# Mutating a nanobody against uracil-DNA glycosylase

The target is a bacterial uracil-DNA glycosylase: MQSIDASWQTIIQQALSTVEPHYMEQLHKNPNWLPGQDKIFNAFSLPLAQTEYILFGESPYPRAESANGYAFWDANVGDIWTETGLSKPVNRATSLRNILKMLLVADNQLMPSDTSQAAIAKTDKSNYIHSLAELFENMQRHGILLLNASLVLSQNKVQYDAKHWRPFMAELLQQIALTKPDIKLILLGNIAKEINKFTATKQFDCFYSEHPYNVSFINNPQVLEFFGPFHLLEKS

The starting nanobody, numbered sequentially along its chain: QVQLVESGGGLVQAGGSLRLSCAASGFTVSINVMYWYRQAPGKEREWVAAIKPLGDKTEYADSVKGRFTISRDNAKNTVYLQMNSLKPEDTAVYYCYVILSGFYWGQGTQVTVSA

Here is the predicted structure of the unmutated complex.
């Protein structure tokens, strides 16, 4: 029924208290913002005690069928695989494509020099998940909370929404640092610059890399070493 | 079940005062940001006041600052809006509001300020 786990309620209310009331008024007046009021806090369905990492995204996907309240998770993408390799929806999504290629390299299913569709088609998927939803569910099972730095995307207002959510993120991170400081932040690409502006960020251990939009992500040794041990493609 | 029930509205002369109450159930007022909004006839709902958790810090719309005071009684799980120096422009339905897993509104209470 509720998207927020009870363990987050006090922290979320303290962070909400920093958001300008006039901004919230605009959200009520214009209901077409993404991901919508029933999904805005979905990332906090992972209980605080089970949260070991926060993977930051920037903002919701700009399409309603894709934006589900979780960073990186495109709700419009179903199957990961086809008989020819990655499915067309995954291949068209540069960041998702490169994440999946990285995970296959980390599992020793691909040579770093050959991440082609033909090579992917030949990999052994008998113990693998099949859907993108299962991938992000596996992330959550490993305690990875999937949080956008801006919880809202209004039509053509990405910078405006991001500005209004900065006080929320600053307070959120401060309250997390007081409550569960062993959480590690996963900061891929330019989002690290924004998150590092918050004083509270200095209290966390952080993992940094380039954004998965860059093909260099696929074979980055630090990325492979960090994500490989999760075995995110395996069933259960 | 989350429920917000406003009361205390009525008819008052300009310059007068009213105190609105919002009785909350299904959640704890003291740990949530609580809001008052209002909607004048033919106008959009607008923010009036907010009270923050744990420190009782308050914020007000410019149009009511200095005249309205938001407060709460945690033992009664109730939020108040003391409205002083009322003006005809304050005529509206006043709503209590909270953000939890969703957006929850009370049914509203009518305030009418006569010239």
């Amino acid at each position: 029924m509720q998207s927020i786990d009870a363990s987050w309620q006090t922290i979320i209310q303290q962070a909400l208290s920093t958001v300008e009331p006039h901004y919230m008024e605009q959200l009520h007046k214009n209901p077409n913002w993404l991901p919508g009021q029933d999904k805005i806090f979905n990332a906090f369905s992972l209980p605080l005690a089970q949260t070991e990492y926060i993977l930051f995204g920037e903002s919701p996907y700009p399409r309603a069928e894709s934006a589900n309240g979780y960073a990186f998770w495109d709700a419009n993408v179903g199957d990961i695989w086809t008989e020819t390799g990655l499915s067309k929806p995954v291949n068209r999504a540069t960041s998702l494509r490169n994440i999946l290629k990285m995970l296959l390299v980390a599992d020793n299913q691909l040579m770093p020099s050959d991440t082609s569709q033909a090579a992917i088609a030949k990999t052994d998927k008998s113990n693998y998940i099949h859907s993108l939803a299962e991938l992000f569910e596996n992330m959550q099972r490993h305690g990875i909370l999937l949080l956008n730095a801006s919880l809202v995307l209004s039509q053509n207002k990405v910078q405006y929404d991001a500005k209004h959510w900065r006080p929320f993120m600053a307070e959120l991170l401060q309250q997390i640092a007081l409550t569960k400081p062993d959480i590690k932040l996963i900061l891929l690409g330019n989002i690290a610059k924004e998150i590092n502006k918050f004083t509270a960020t200095k209290q966390f251990d952080c993992f940094y890399s380039e954004h998965p939009y860059n093909v260099s992500f696929i074979n980055n040794p630090q990325v492979l070493e960090f994500f490989g041990p999760f075995h995110l493609l395996e069933k259960s | 079940q989350v429920q917000l029930v406003e009361s205390g509205g009525g008819l008052v002369q300009a310059g007068g005062s009213l105190r609105l109450s919002c009785a909350a159930s299904g959640f704890t007022v003291s740990i949530n940001v609580m809001y008052w909004y209002r909607q004048a006839p033919g106008k959009e709902r607008e923010w009036v006041a907010a009270i923050k958790p744990l420190g009782d810090k308050t914020e007000y719309a410019d149009s009511v600052k200095g005249r309205f005071t938001i407060s709460r009684d945690n033992a009664k799980n109730t939020v108040y809006l003391q409205m002083n120096s009322l003006k005809p422009e304050d005529t509206a339905v006043y709503y209590c509001y909270v953000i939890l897993s969703g957006f929850y509104w009370g049914q509203g209470t009518q305030v009418t300020v006569s010239a």

All structures and binding changes below are a model's predictions for each variant, not measurements.

1. What does Tyr97→Ser do in the nanobody's CDR3 loop? Computed binding goes down. Tyr97 lies against the target's His28 and hydrogen-bonds to it, whereas the serine variant cannot be placed reliably on the target. Serine keeps a hydroxyl but is probably too short to do the same job. The starting design remains the current lead.

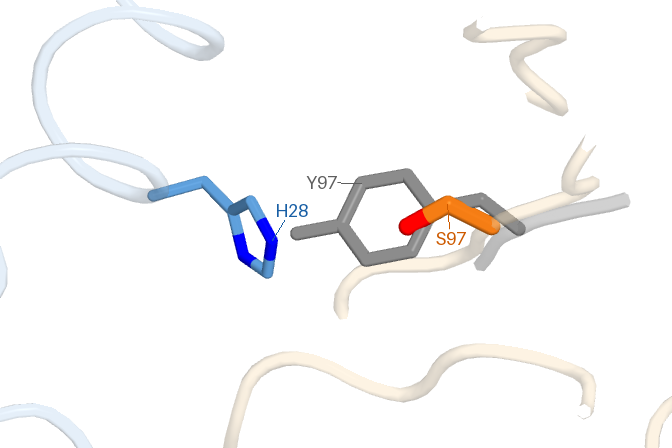
Tyr97→Ser beside the target's His28, with the old side chain in gray, the new one in orange and the target in blue. These views use one predicted model apiece and draw its polar contacts as dashes; only those that persist from model to model count as bonds in the text.

2. How does Phe103→Tyr, further along CDR3, fare? It lowers computed binding and is dropped. Phe103 nestles against the target's His28, Trp33 and Gln37, but with tyrosine the model finds no convincing way to dock the nanobody. The added hydroxyl may lack room or a polar partner.

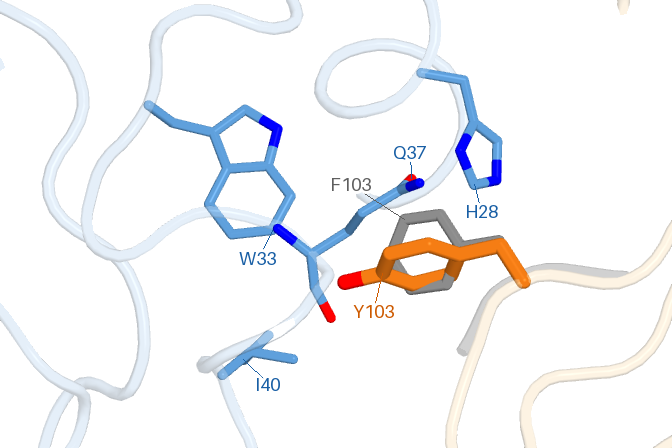
Phe103→Tyr, overlaid on the earlier design's pose, with the target's His28, Trp33, Gln37 and Ile40.

3. What happens with Gly102→Arg, also in CDR3? Computed binding goes up sharply, and this variant becomes the current lead. Glycine has no lasting contact with the target, while arginine forms a salt bridge with its Asp38. Other nanobody residues join in: Ser101 hydrogen-bonds to the backbone of the target's Ile4, the Phe103 backbone bonds to Gln37, and Glu59 meets Pro21. The new charge pair plausibly anchors the loop and helps its neighbors settle.

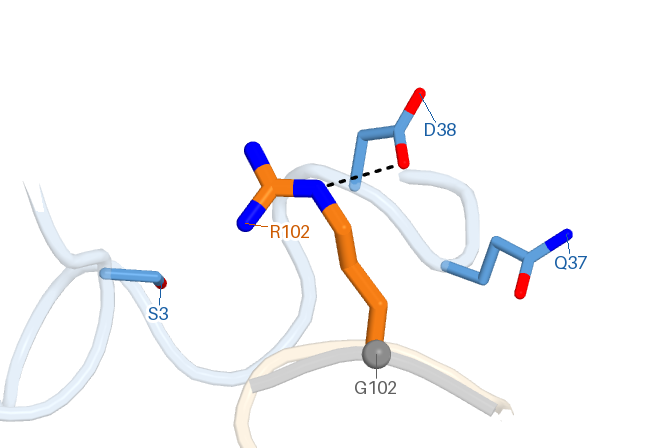
Gly102→Arg with the target's Ser3, Gln37 and Asp38.

4. And Ser101→Asp, one position earlier? Computed binding falls steeply, so serine stays. Ser101 touches the target's Ser3 and bonds to the Ile4 backbone, but aspartate only grazes Ile4, Gln37 and Phe41. The nanobody's Trp47 also loses its packing against Glu25, and its Glu59 leaves Pro21. A negative charge may be unwelcome so near the target's Asp38.

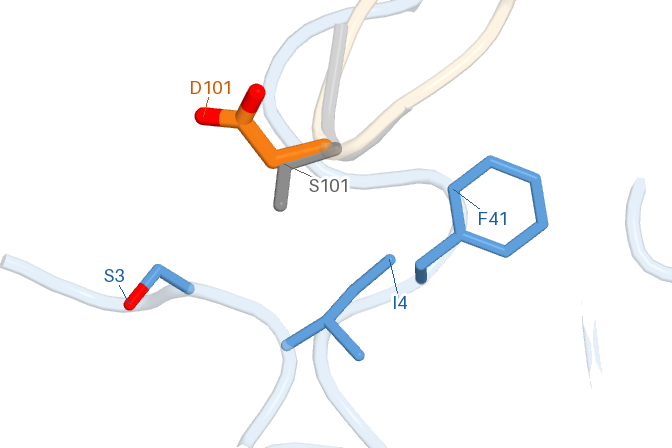
Ser101→Asp with the target's Ser3, Ile4 and Phe41.

5. What comes of Tyr97→Arg in CDR3? The result is a large drop in computed binding, and the current lead stands. In place of tyrosine's packing and hydrogen bond with the target's His28, there is no dependable bound arrangement. Arginine has length and can donate hydrogen bonds, but a flexible, charged chain seems a poor substitute for the ring.

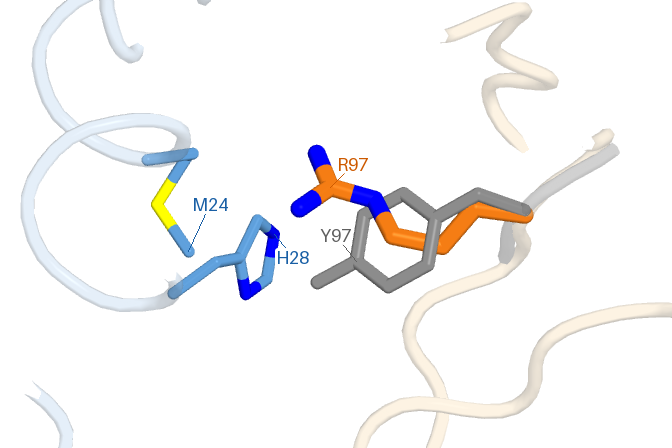
Tyr97→Arg, overlaid on the earlier design's pose, with the target's Met24 and His28.

6. How about Tyr97→Phe, which keeps the ring and removes the hydroxyl? Computed binding goes far down, and tyrosine is retained. Phenylalanine cannot make the hydrogen bond to the target's His28 and holds no consistent contact at all. The nanobody's Arg102 picks up Gln37, but its Tyr37 loses His28, and its Trp47 loses both His22 and a backbone hydrogen bond to Glu25. Taken with serine and arginine, this suggests the position needs the ring and the hydroxyl together.

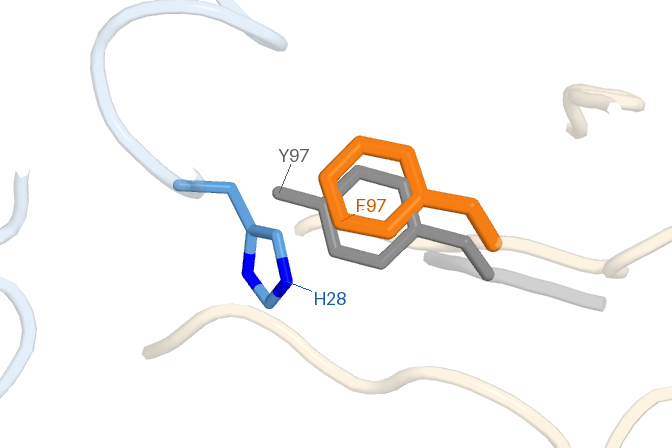
Tyr97→Phe beside the target's His28.

7. Over in CDR1, what is the effect of Ile31→Met? It sends computed binding down sharply and is not kept. Both side chains merely brush the target's Thr10 and Gln13, so the contacts do not explain the loss.

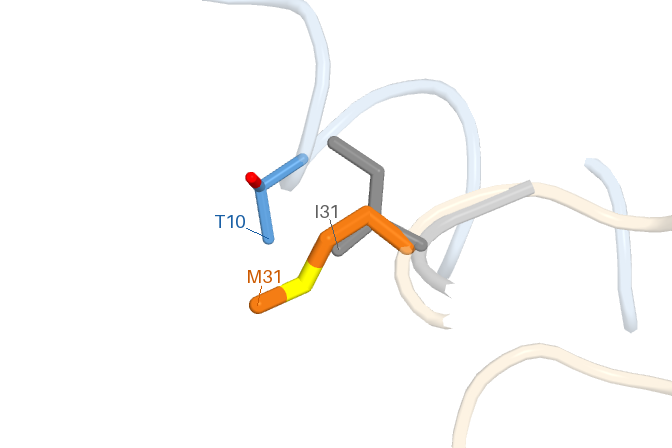
Ile31→Met near the target's Thr10.

8. Where does Phe103→Thr in CDR3 take the design? Computed binding drops a long way, leaving the current lead unchanged. Phe103 rests against the target's Met24, His28, Trp33 and Gln37, and its backbone bonds to Gln37. The threonine variant yields no trustworthy complex, probably because a small polar side chain cannot cover that broad, partly aromatic patch. Since tyrosine also loses ground, both size and a nonpolar ring appear to matter.

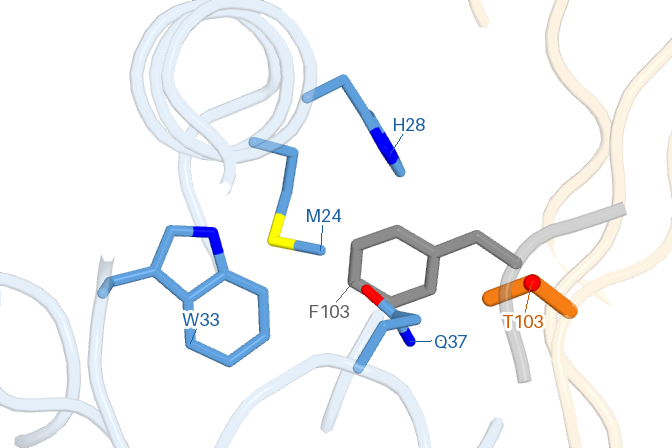
Phe103→Thr with the target's Met24, His28, Trp33 and Gln37.

9. What does Lys52→Ile change in CDR2? Computed binding goes down, so lysine stays. Both residues touch the target's Ser17, but only lysine hydrogen-bonds to its backbone, which a hydrocarbon side chain cannot do. That missing bond is a likely cause, although the nanobody's Glu59 also slips away from the target's Pro21.

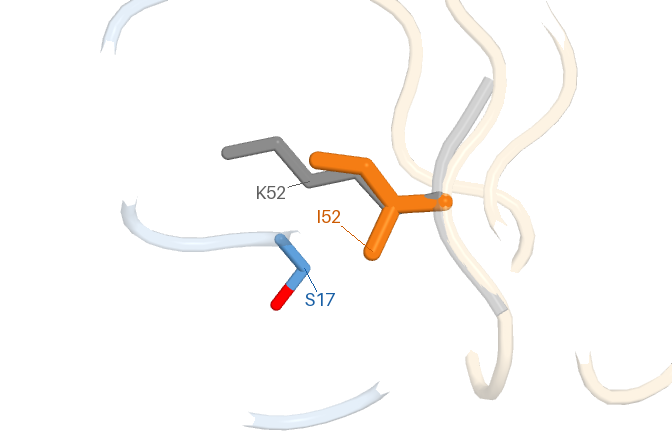
Lys52→Ile beside the target's Ser17.

10. Next door, how does Pro53→Val turn out? Computed binding rises, and Val53 joins Arg102 in the current lead. Proline only skims the target's Gln13 and Ser17, whereas valine sits against Gln13 and Gln14 and makes a backbone hydrogen bond to Ser17. Replacing proline frees a backbone NH and relaxes the chain's geometry, either of which could help the loop fit this target helix.

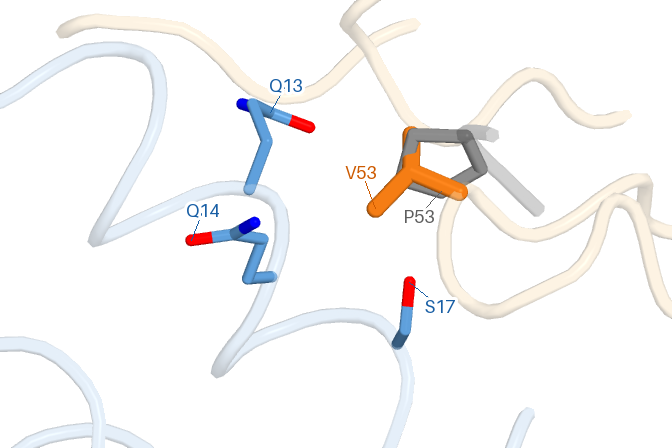
Pro53→Val with the target's Gln13, Gln14 and Ser17.

11. What follows from Val33→Leu in CDR1? A steep fall in computed binding rules it out. Val33 fits against the target's Leu16 and Ser17 while its backbone bonds to Gln13. With leucine, the nanobody's placement becomes uncertain. The backbone comes close to the helix here, so even one extra carbon may be too much.

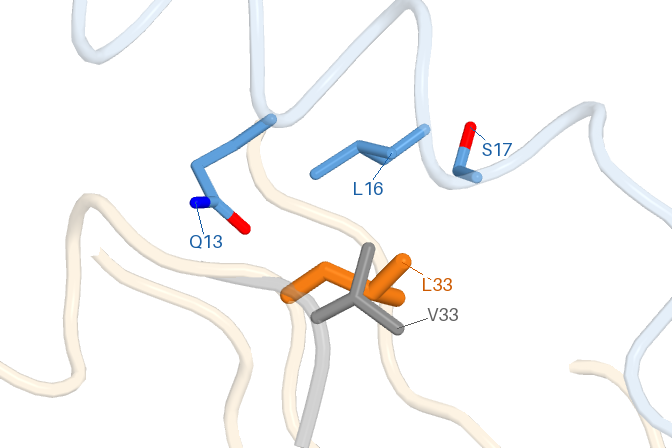
Val33→Leu with the target's Gln13, Leu16 and Ser17.

12. How does the design respond to Ile31→Gln, a polar mutation in CDR1? Computed binding declines, and isoleucine remains. Glutamine makes only glancing contact with the target's Gln13, much as isoleucine does with Thr10 and Gln13. As with methionine, the contacts offer no clear explanation, though branched isoleucine might help shape the loop.

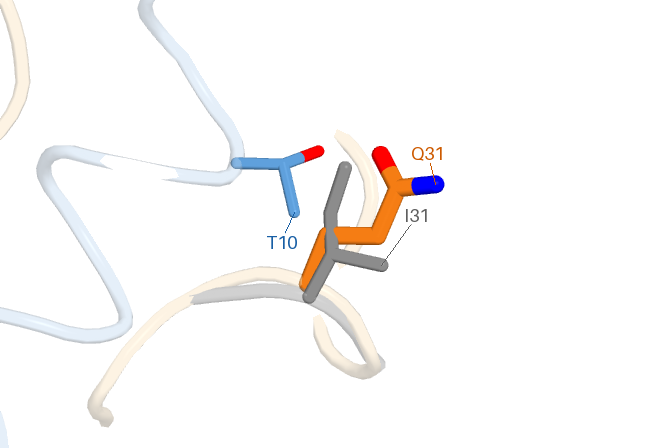
Ile31→Gln near the target's Thr10.

13. What about Ile99→Val in CDR3? This takes computed binding down and is set aside. Valine preserves the backbone hydrogen bond to the target's Gln13 and the contacts with Leu16 and Phe41, but it no longer reaches Met24. Isoleucine's extra carbon probably fills this hydrophobic patch more fully.

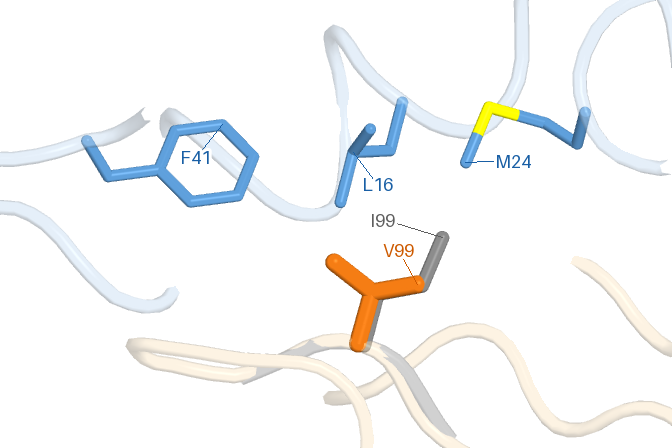
Ile99→Val with the target's Leu16, Met24 and Phe41.

14. What does Leu54→Pro do in CDR2? Computed binding goes up, and the mutation enters the current lead. Leucine touches the target's Gln14 and Ser17, while proline keeps only Gln14, and the nanobody's Glu59 now lies near the target's similarly charged Glu20. These contacts do not account for the gain. One possibility is that proline stiffens the loop in a suitable shape.

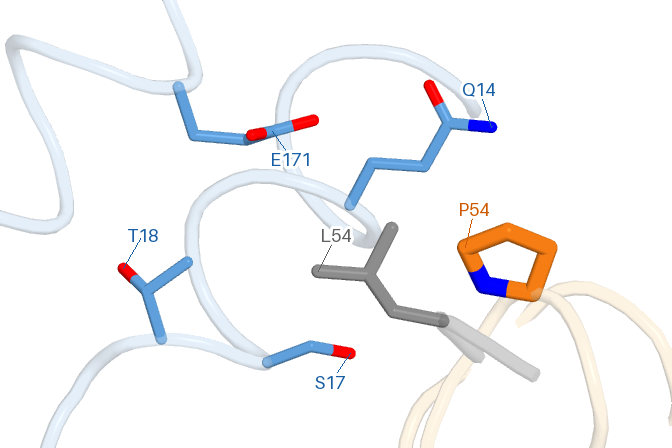
Leu54→Pro with the target's Gln14, Ser17, Thr18 and Glu171.

The best design overall carries Pro53→Val + Leu54→Pro + Gly102→Arg, with a confidently predicted interface and computed binding far above that of the start.

Its sequence: QVQLVESGGGLVQAGGSLRLSCAASGFTVSINVMYWYRQAPGKEREWVAAIKVPGDKTEYADSVKGRFTISRDNAKNTVYLQMNSLKPEDTAVYYCYVILSRFYWGQGTQVTVSA

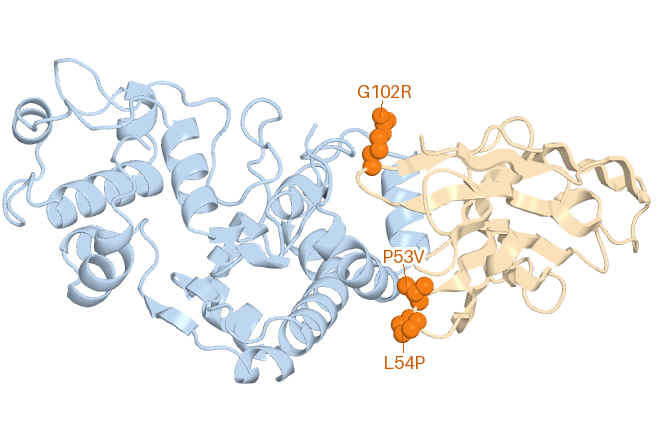
The final complex, with the target in pale blue, the nanobody in pale orange and the side chains that differ from the start as orange spheres.

## What this target wants from a binder

The predictions favor a CDR3 that combines polar anchors with close hydrophobic packing. The largest gain comes from arginine at nanobody position 102, opposite the target's Asp38. Position 97 prefers tyrosine, whose ring and hydroxyl suit the target's His28. Position 103 prefers phenylalanine against the target's Met24, His28, Trp33 and Gln37. Isoleucine at 99 suits the patch around the target's Leu16 and Phe41, and a small, neutral serine at 101 bonds to its Ile4 backbone.

Along the target helix from Gln13 to Ser17, the model favors a compact Val33, a hydrogen-bonding Lys52, and Val53 followed by Pro54 in the nanobody. The nanobody's Asn32 and its framework residues Tyr37, Glu44, Trp47 and Trp105 also contact the target, but no trial tests them.

The predictions argue against an acidic residue at 101, extra bulk at 33, a shorter side chain at 99 and the loss of the hydrogen bond at 52. They also discourage swapping tyrosine and phenylalanine at either 97 or 103, however conservative that looks. Even Ile31, which hardly meets the target, is favored over both replacements tried, so sparse contact does not mean a position is free to change.